# Nanobody designs against a Mesorhizobium DUF2314 protein

The nanobody covered a patch of strands and adjoining loops, part acidic and part hydrophobic, on a DUF2314 domain-containing protein from an unclassified Mesorhizobium. All structures and binding changes described here were computed, not observed in experiments.

Target sequence: MSDAPRPGTGKFKLKVMVVDGNVTEHFWVIPFKRTASGFVGVLANEPEMVHNVVFGQDIEFTRDDISDWGYSRNGHQVGSFTVCVMFKKMSKEEADYMRATYGFDC

Starting nanobody: QVQLVESGGGLVQAGGSLRLSCAASGRTLSDYSTGWFRQAPGKERESVAAISRSGLVTHYADSVKGRFTISRDNSKNTVYLQMNSLKPEDTAVYYCAATTSVVITDPEVYAYWGQGTQVTVSS

This is the structural model for those sequences.
């Protein structure tokens, strides 16, 4: 039984790096569960640059392959670290728009 | 660092079965995903089947789906390829290989390879 995602979090997801030759593309993985040495989960977006994975496939990966994590609860993003870091680099107006439009809480 | 040795090949009649073994030494296979590849005379090496570290993710080439099954036994540090309903076109040298990549169907990500075992299927 996996301890992540937790019951009640619903939209807990990981961002995973996939390499194809000289190209690296990041994918959201949800749902997922722990394994003895890492994680197994479902690719949740279409590849745009790599050709060695497809939307919806199972992949197994380790913590070293994870580039970000996030989750949403009750329609709000909680813990989208890449997005929240980028808000500090935006104007206040842009960040407020993103928060209001997409439900982020940072 | 990990050394891989294939065994179980041989001559078999069409419709027959073989089980290939890939035994690892030096390192535990539980740290790697494992793939089986094959190369027939005059052809390029192709992916046959692959299995993730936990065994929860497997992939098969379309030409072998339903006939071949990949499995692992971590207590014996070994990965197997059960080959049923063999056809003459399955004749090839079969190689096992190991990777730490999240993509287990791409031969370019495999750093460690065995020496191969011959499978010959007569009609």
């Amino acid at each position: 039984m996996s301890d992540a995602p937790r019951p009640g979090t619903g939209k807990f997801k990981l961002k995973v790096m996939v390499v194809d030759g000289n190209v690296t593309e990041h994918f959201w993985v949800i749902p997922f569960k722990r394994t003895a040495s890492g994680f197994v989960g479902v690719l949740a977006n279409e590849p745009e640059m790599v050709h060695n994975v497809v939307f919806g496939q199972d992949i197994e990966f380790t913590r070293d392959d994870i580039s970000d994590w996030g989750y949403s609860r009750n329609g709000h993003q909680v813990g989208s670290f890449t997005v929240c870091v980028m808000f500090k680099k935006m104007s206040k107006e842009e960040a407020d728009y993103m928060r209001a439009t997409y439900g982020f809480d940072c | 660092q990990v050394q891989l040795v294939e065994s179980g090949g041989g001559l078999v009649q069409a419709g027959g079965s073989l089980r290939l073994s890939c035994a690892a030494s030096g390192r535990t296979l539980s740290d790697y995903s494992t793939g089986w590849f094959r190369q027939a005379p005059g052809k390029e090496r192709e992916s046959v089947a692959a299995i993730s570290r936990s065994g929860l993710v497997t992939h098969y080439a379309d030409s072998v789906k339903g006939r071949f099954t990949i499995s692992r036994d971590n207590s014996k540090n070994t990965v197997y390829l059960q080959m049923n309903s063999l056809k003459p076109e399955d004749t090839a040298v079969y190689y096992c290989a190991a990777t730490t990549s999240v993509v287990i169907t791409d031969p370019e990500v495999y750093a460690y390879w065995g020496q191969g075992t011959q499978v010959t299927v007569s009609s």

Residues are numbered sequentially along each chain, and those not marked as the target's belong to the nanobody. At the start, CDR2 lay over target Thr35 and Asp58 to Glu60, while CDR3 reached target Val18, Asp20, Asn52, Phe61 and Asp65.

## 1. V102I/V103L

V102I/V103L came out far behind the starting design in the prediction. In CDR3, Val102 had rested against target Val18, Phe61 and Asp65, and Val103 against target Asn52. With both enlarged, the nanobody could not be placed reliably, possibly because of crowding.

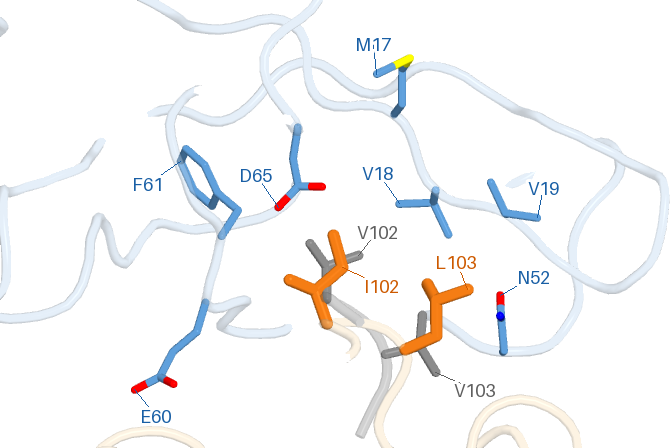
V102I/V103L near target Val18, Asn52, Phe61 and Asp65, with old side chains gray, new ones orange and target residues blue. Here and below, any dashes link polar atoms that lie close in one sampled model; the text follows the consensus of the predictions, so the two can differ.

## 2. S52D/V102S

S52D/V102S was expected to reduce affinity greatly, and its binding position was uncertain. Ser52 in CDR2 had hydrogen-bonded to target Glu60, which an aspartate would probably repel. Serine at 102 also gave up hydrophobic surface, so either change could have been responsible.

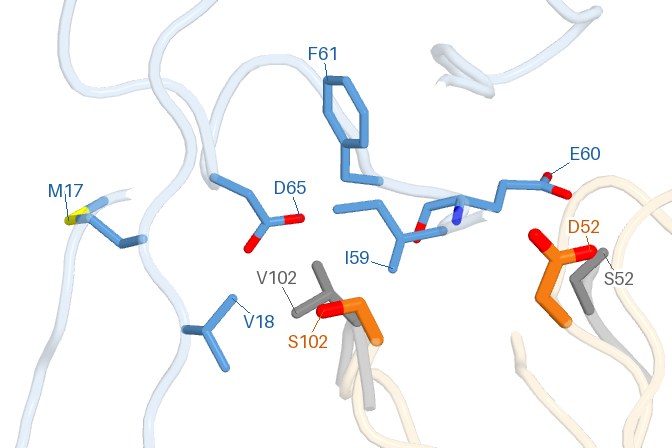
S52D/V102S overlaid on the earlier pose, near target Val18, Glu60 and Phe61.

## 3. V102L/V103I

The prediction put V102L/V103I far behind the running best. No dependable arrangement replaced the valines' contacts with target Val18, Phe61, Asp65 and Asn52. As in design 1, the loop seemed to accommodate two larger side chains poorly.

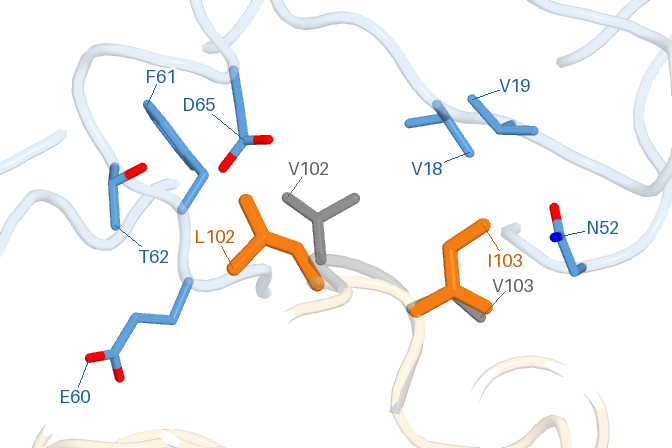
V102L/V103I overlaid on the earlier pose, near target Val18, Asn52 and Phe61.

## 4. S52T/S54R

A large loss of affinity was predicted for S52T/S54R. Both serines had hydrogen-bonded to target Glu60, and Ser54 had also met target Thr35. Although threonine kept a hydroxyl and arginine complemented the acid's charge, no convincing complex emerged, perhaps for lack of room.

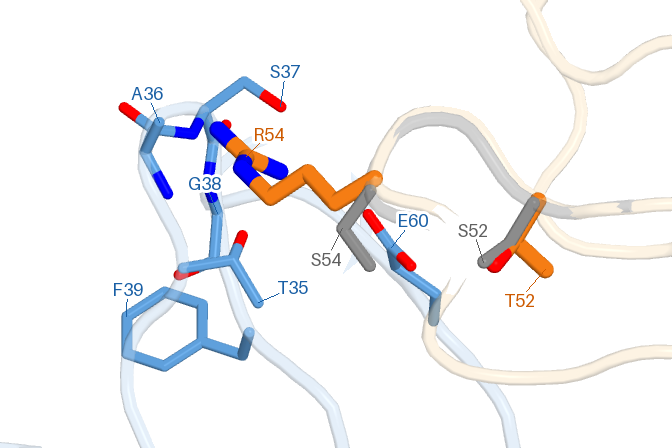
S52T/S54R overlaid on the earlier pose, near target Thr35, Ser37 and Glu60.

## 5. P107I/E108K

P107I/E108K was expected to enhance affinity and became the running best. Neither CDR3 position had made lasting contact, but Lys108 now formed a salt bridge with target Asp20, while Ile107 stayed free of the target. Asp106 gained a hydrogen bond to target Asn52, Val103 reached target Val53, and Val57 lost target Ile59. Reversing the charge near an acid was the likeliest benefit, though it was not tested alone.

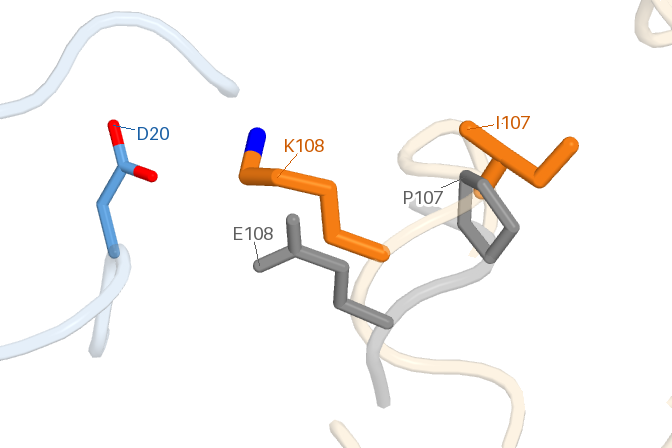
P107I/E108K beside target Asp20.

## 6. R53K/S54G

R53K/S54G fell behind the new running best in the prediction. Like the arginine, Lys53 only grazed the target. Gly54 kept the backbone hydrogen bond to target Glu60 but lost the side-chain one. New contacts from Leu56 and Val57 to the same target strand apparently did not compensate.

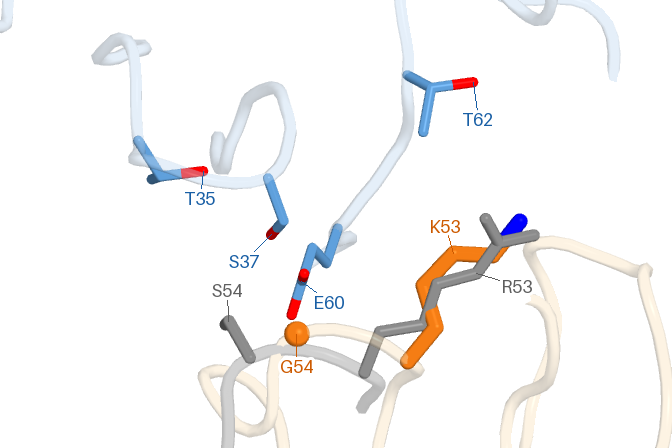
R53K/S54G near target Thr35, Ser37, Glu60 and Thr62.

## 7. R53D/V57P

Computed affinity dropped sharply with R53D/V57P, and the complex was poorly defined. Arg53 had brushed target Ser37, Glu60 and Thr62, while Val57 had lain against target Val40 and Asp58. Aspartate brought negative charge near target Glu60, and proline may have distorted CDR2.

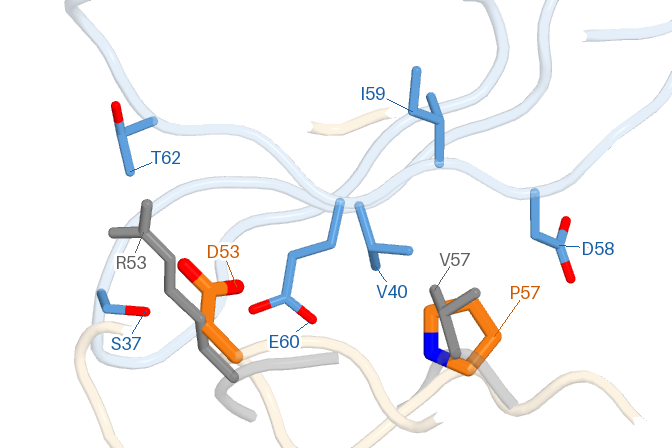
R53D/V57P overlaid on the earlier pose, near target Val40, Asp58 and Glu60.

## 8. V102I/K108F

V102I/K108F was expected to reduce affinity. Ile102 kept the valine's contacts in the running best, with target Ile59, Phe61 and Asp65. Phe108 lost the salt bridge to target Asp20 and found no replacement, which made it the more plausible cause.

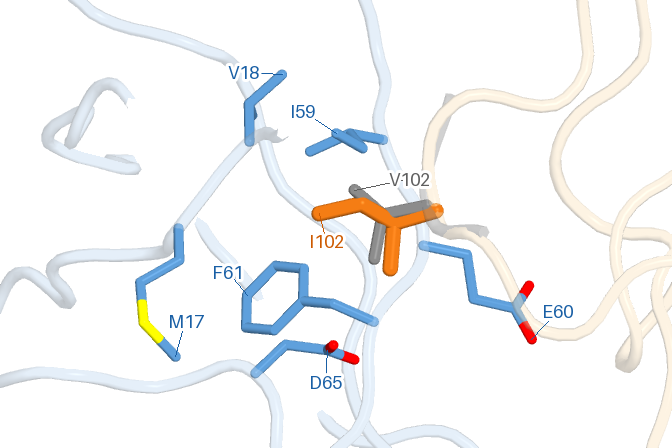
V102I near target Ile59, Phe61 and Asp65.

## 9. S52G/L56S

In the prediction, S52G/L56S trailed the running best. Gly52 could not supply the serine's hydrogen bond to target Glu60, and Ser56 still met target Val40 but with a less hydrophobic side chain. Val57 gained target Ile59 and Glu60, while Val102 lost target Ile59. The missing hydroxyl at 52 probably contributed.

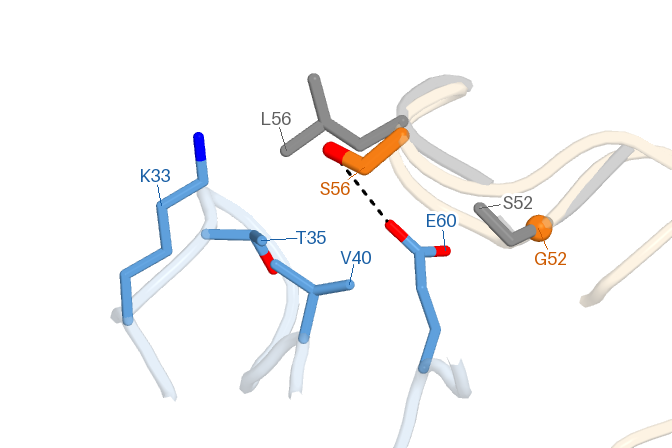
S52G/L56S near target Val40 and Glu60.

## 10. S52D/L56A

S52D/L56A came out far behind in the prediction, without a trustworthy binding position. Alanine shortened the side chain that had covered target Val40, and aspartate again replaced a hydrogen-bond donor to target Glu60. Both designs containing Asp52 fared alike, consistent with repulsion between the acids.

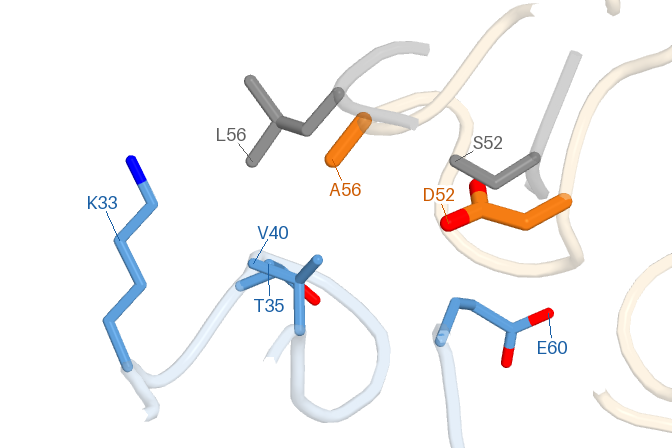
S52D/L56A near target Thr35, Val40 and Glu60.

## 11. V57S/V102P

Lower affinity was predicted for V57S/V102P. Pro102 preserved the contacts with target Ile59, Phe61 and Asp65. Ser57 only skimmed target Val40 and Glu60, where valine had sat firmly against target Val40 and Asp58, suggesting that this position needed nonpolar bulk.

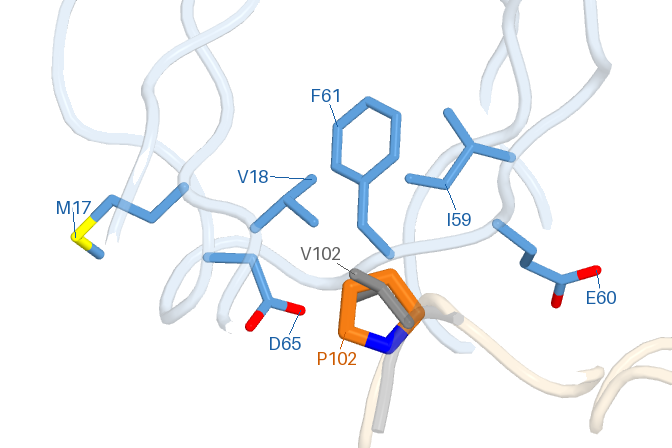
V102P near target Ile59, Phe61 and Asp65.

## 12. V102I/D106I

The prediction placed V102I/D106I behind the running best. Ile102 again kept the same partners. Ile106 removed a negative charge near target Asp20 but could not hydrogen-bond to target Asn52, and the Lys108 salt bridge disappeared. These polar losses may have outweighed any relief from repulsion.

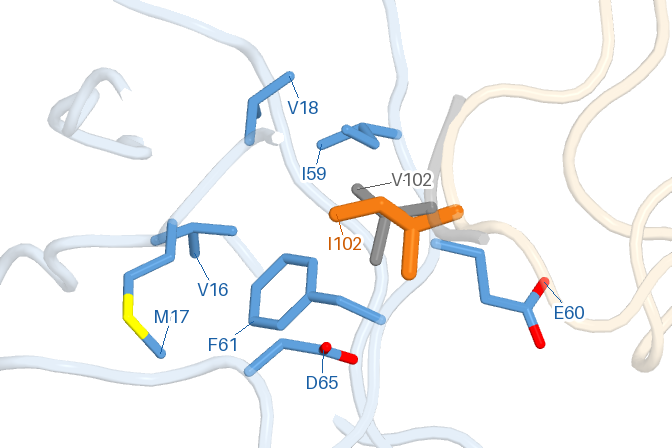
V102I near target Val18, Ile59, Phe61 and Asp65.

## 13. S52H/V57Y

S52H/V57Y was expected to reduce affinity severely, and the nanobody had no well-defined position. Rings replaced the compact side chains that had met target Glu60, Val40 and Asp58. They may have been too large to let CDR2 lie against the strands.

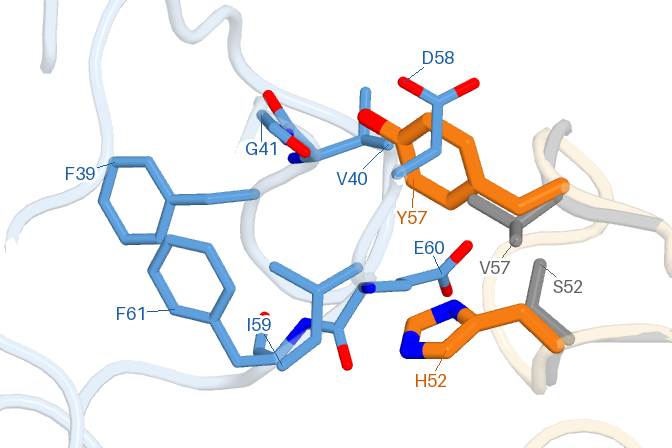
S52H/V57Y overlaid on the earlier pose, near target Val40, Asp58 and Glu60.

## 14. V57I/D106N

V57I/D106N came out behind in the prediction. Ile57 added contacts with target Ile59 and Glu60, but Asn106 lost the hydrogen bond to target Asn52. Val102 traded target Ile59 for target Val18, Val103 left target Val53, and the Lys108 salt bridge broke. Together with design 12, this suggested that Asp106 helped organize CDR3.

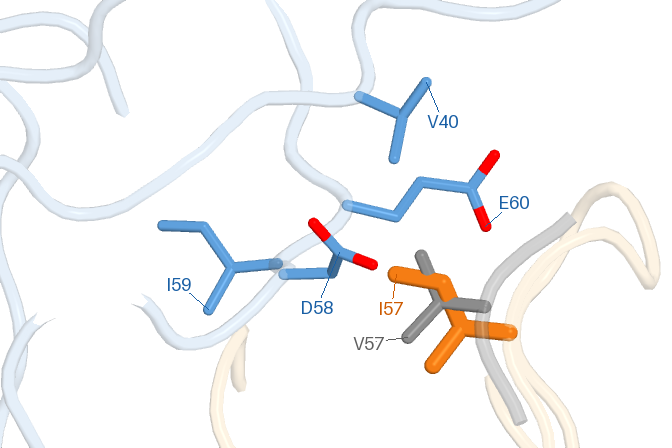
V57I near target Val40, Asp58, Ile59 and Glu60.

## 15. T34V/V109T

T34V/V109T came out ahead in the prediction and was carried forward. Neither position 34 in CDR1 nor position 109 in CDR3 engaged the target consistently, before or after. The contacts did not explain the gain.

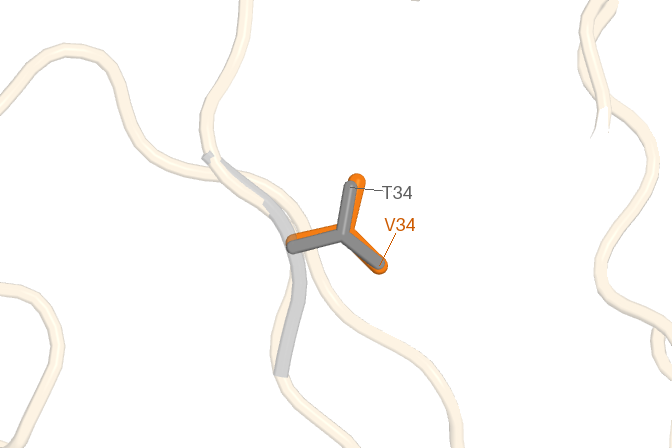
T34V, with no target residue close enough to be drawn.

## 16. S101G/T105S

S101G/T105S was expected to enhance affinity further and was kept. In CDR3, position 101 remained off the target, and Ser105 brushed target Asn52 as threonine had. Elsewhere, Ser54, Val57 and Lys108 settled against target Thr35, Ile59 and Asp20, respectively, while Val102 lost target Phe61. The smaller residues may have let the loop adjust its fit.

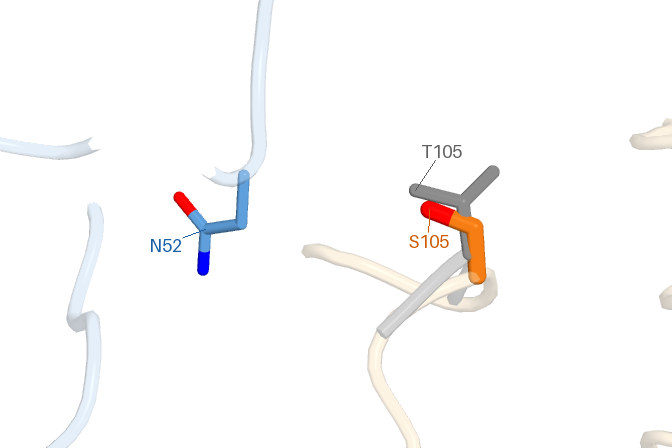
T105S beside target Asn52.

## The final design

Design 16 was the best overall, carrying T34V/S101G/T105S/P107I/E108K/V109T. It came out far ahead of the start in the prediction, with a confidently modelled interface.

Final nanobody: QVQLVESGGGLVQAGGSLRLSCAASGRTLSDYSVGWFRQAPGKERESVAAISRSGLVTHYADSVKGRFTISRDNSKNTVYLQMNSLKPEDTAVYYCAATTGVVISDIKTYAYWGQGTQVTVSS

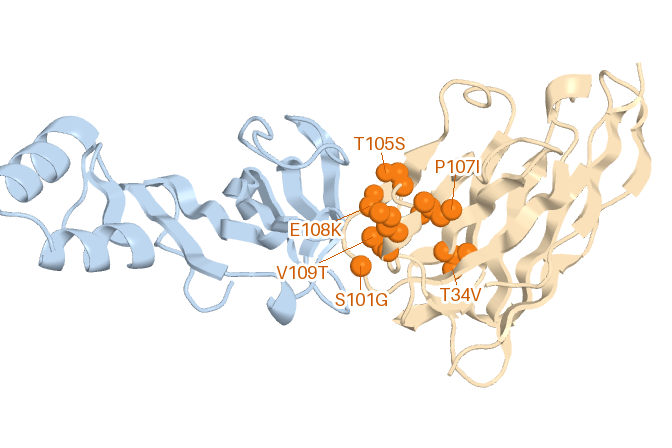
The final complex, with the target pale blue, the nanobody pale orange and side chains differing from the start as orange spheres.

## What the predictions favored

Because changes came in pairs, each position's preference remained an inference. In CDR2, the predictions favored small hydroxyl side chains, Ser52 and Ser54, bonded to target Glu60, with hydrophobic Leu56 and Val57 over target Val40 and the neighboring strand.

In CDR3, they favored compact valines at 102, against target Ile59 and Asp65, and at 103, against target Asn52 and Val53. Lys108 supplied a positive charge for target Asp20. Asp106 was worth keeping for its hydrogen bond to target Asn52, despite lying near that acid.

The predictions argued against acids at 52 or 53, bulky residues or glycine in place of the two serines, and proline, serine or tyrosine at 57. They also disfavored enlarging both CDR3 valines together and any change that cost the Lys108 salt bridge.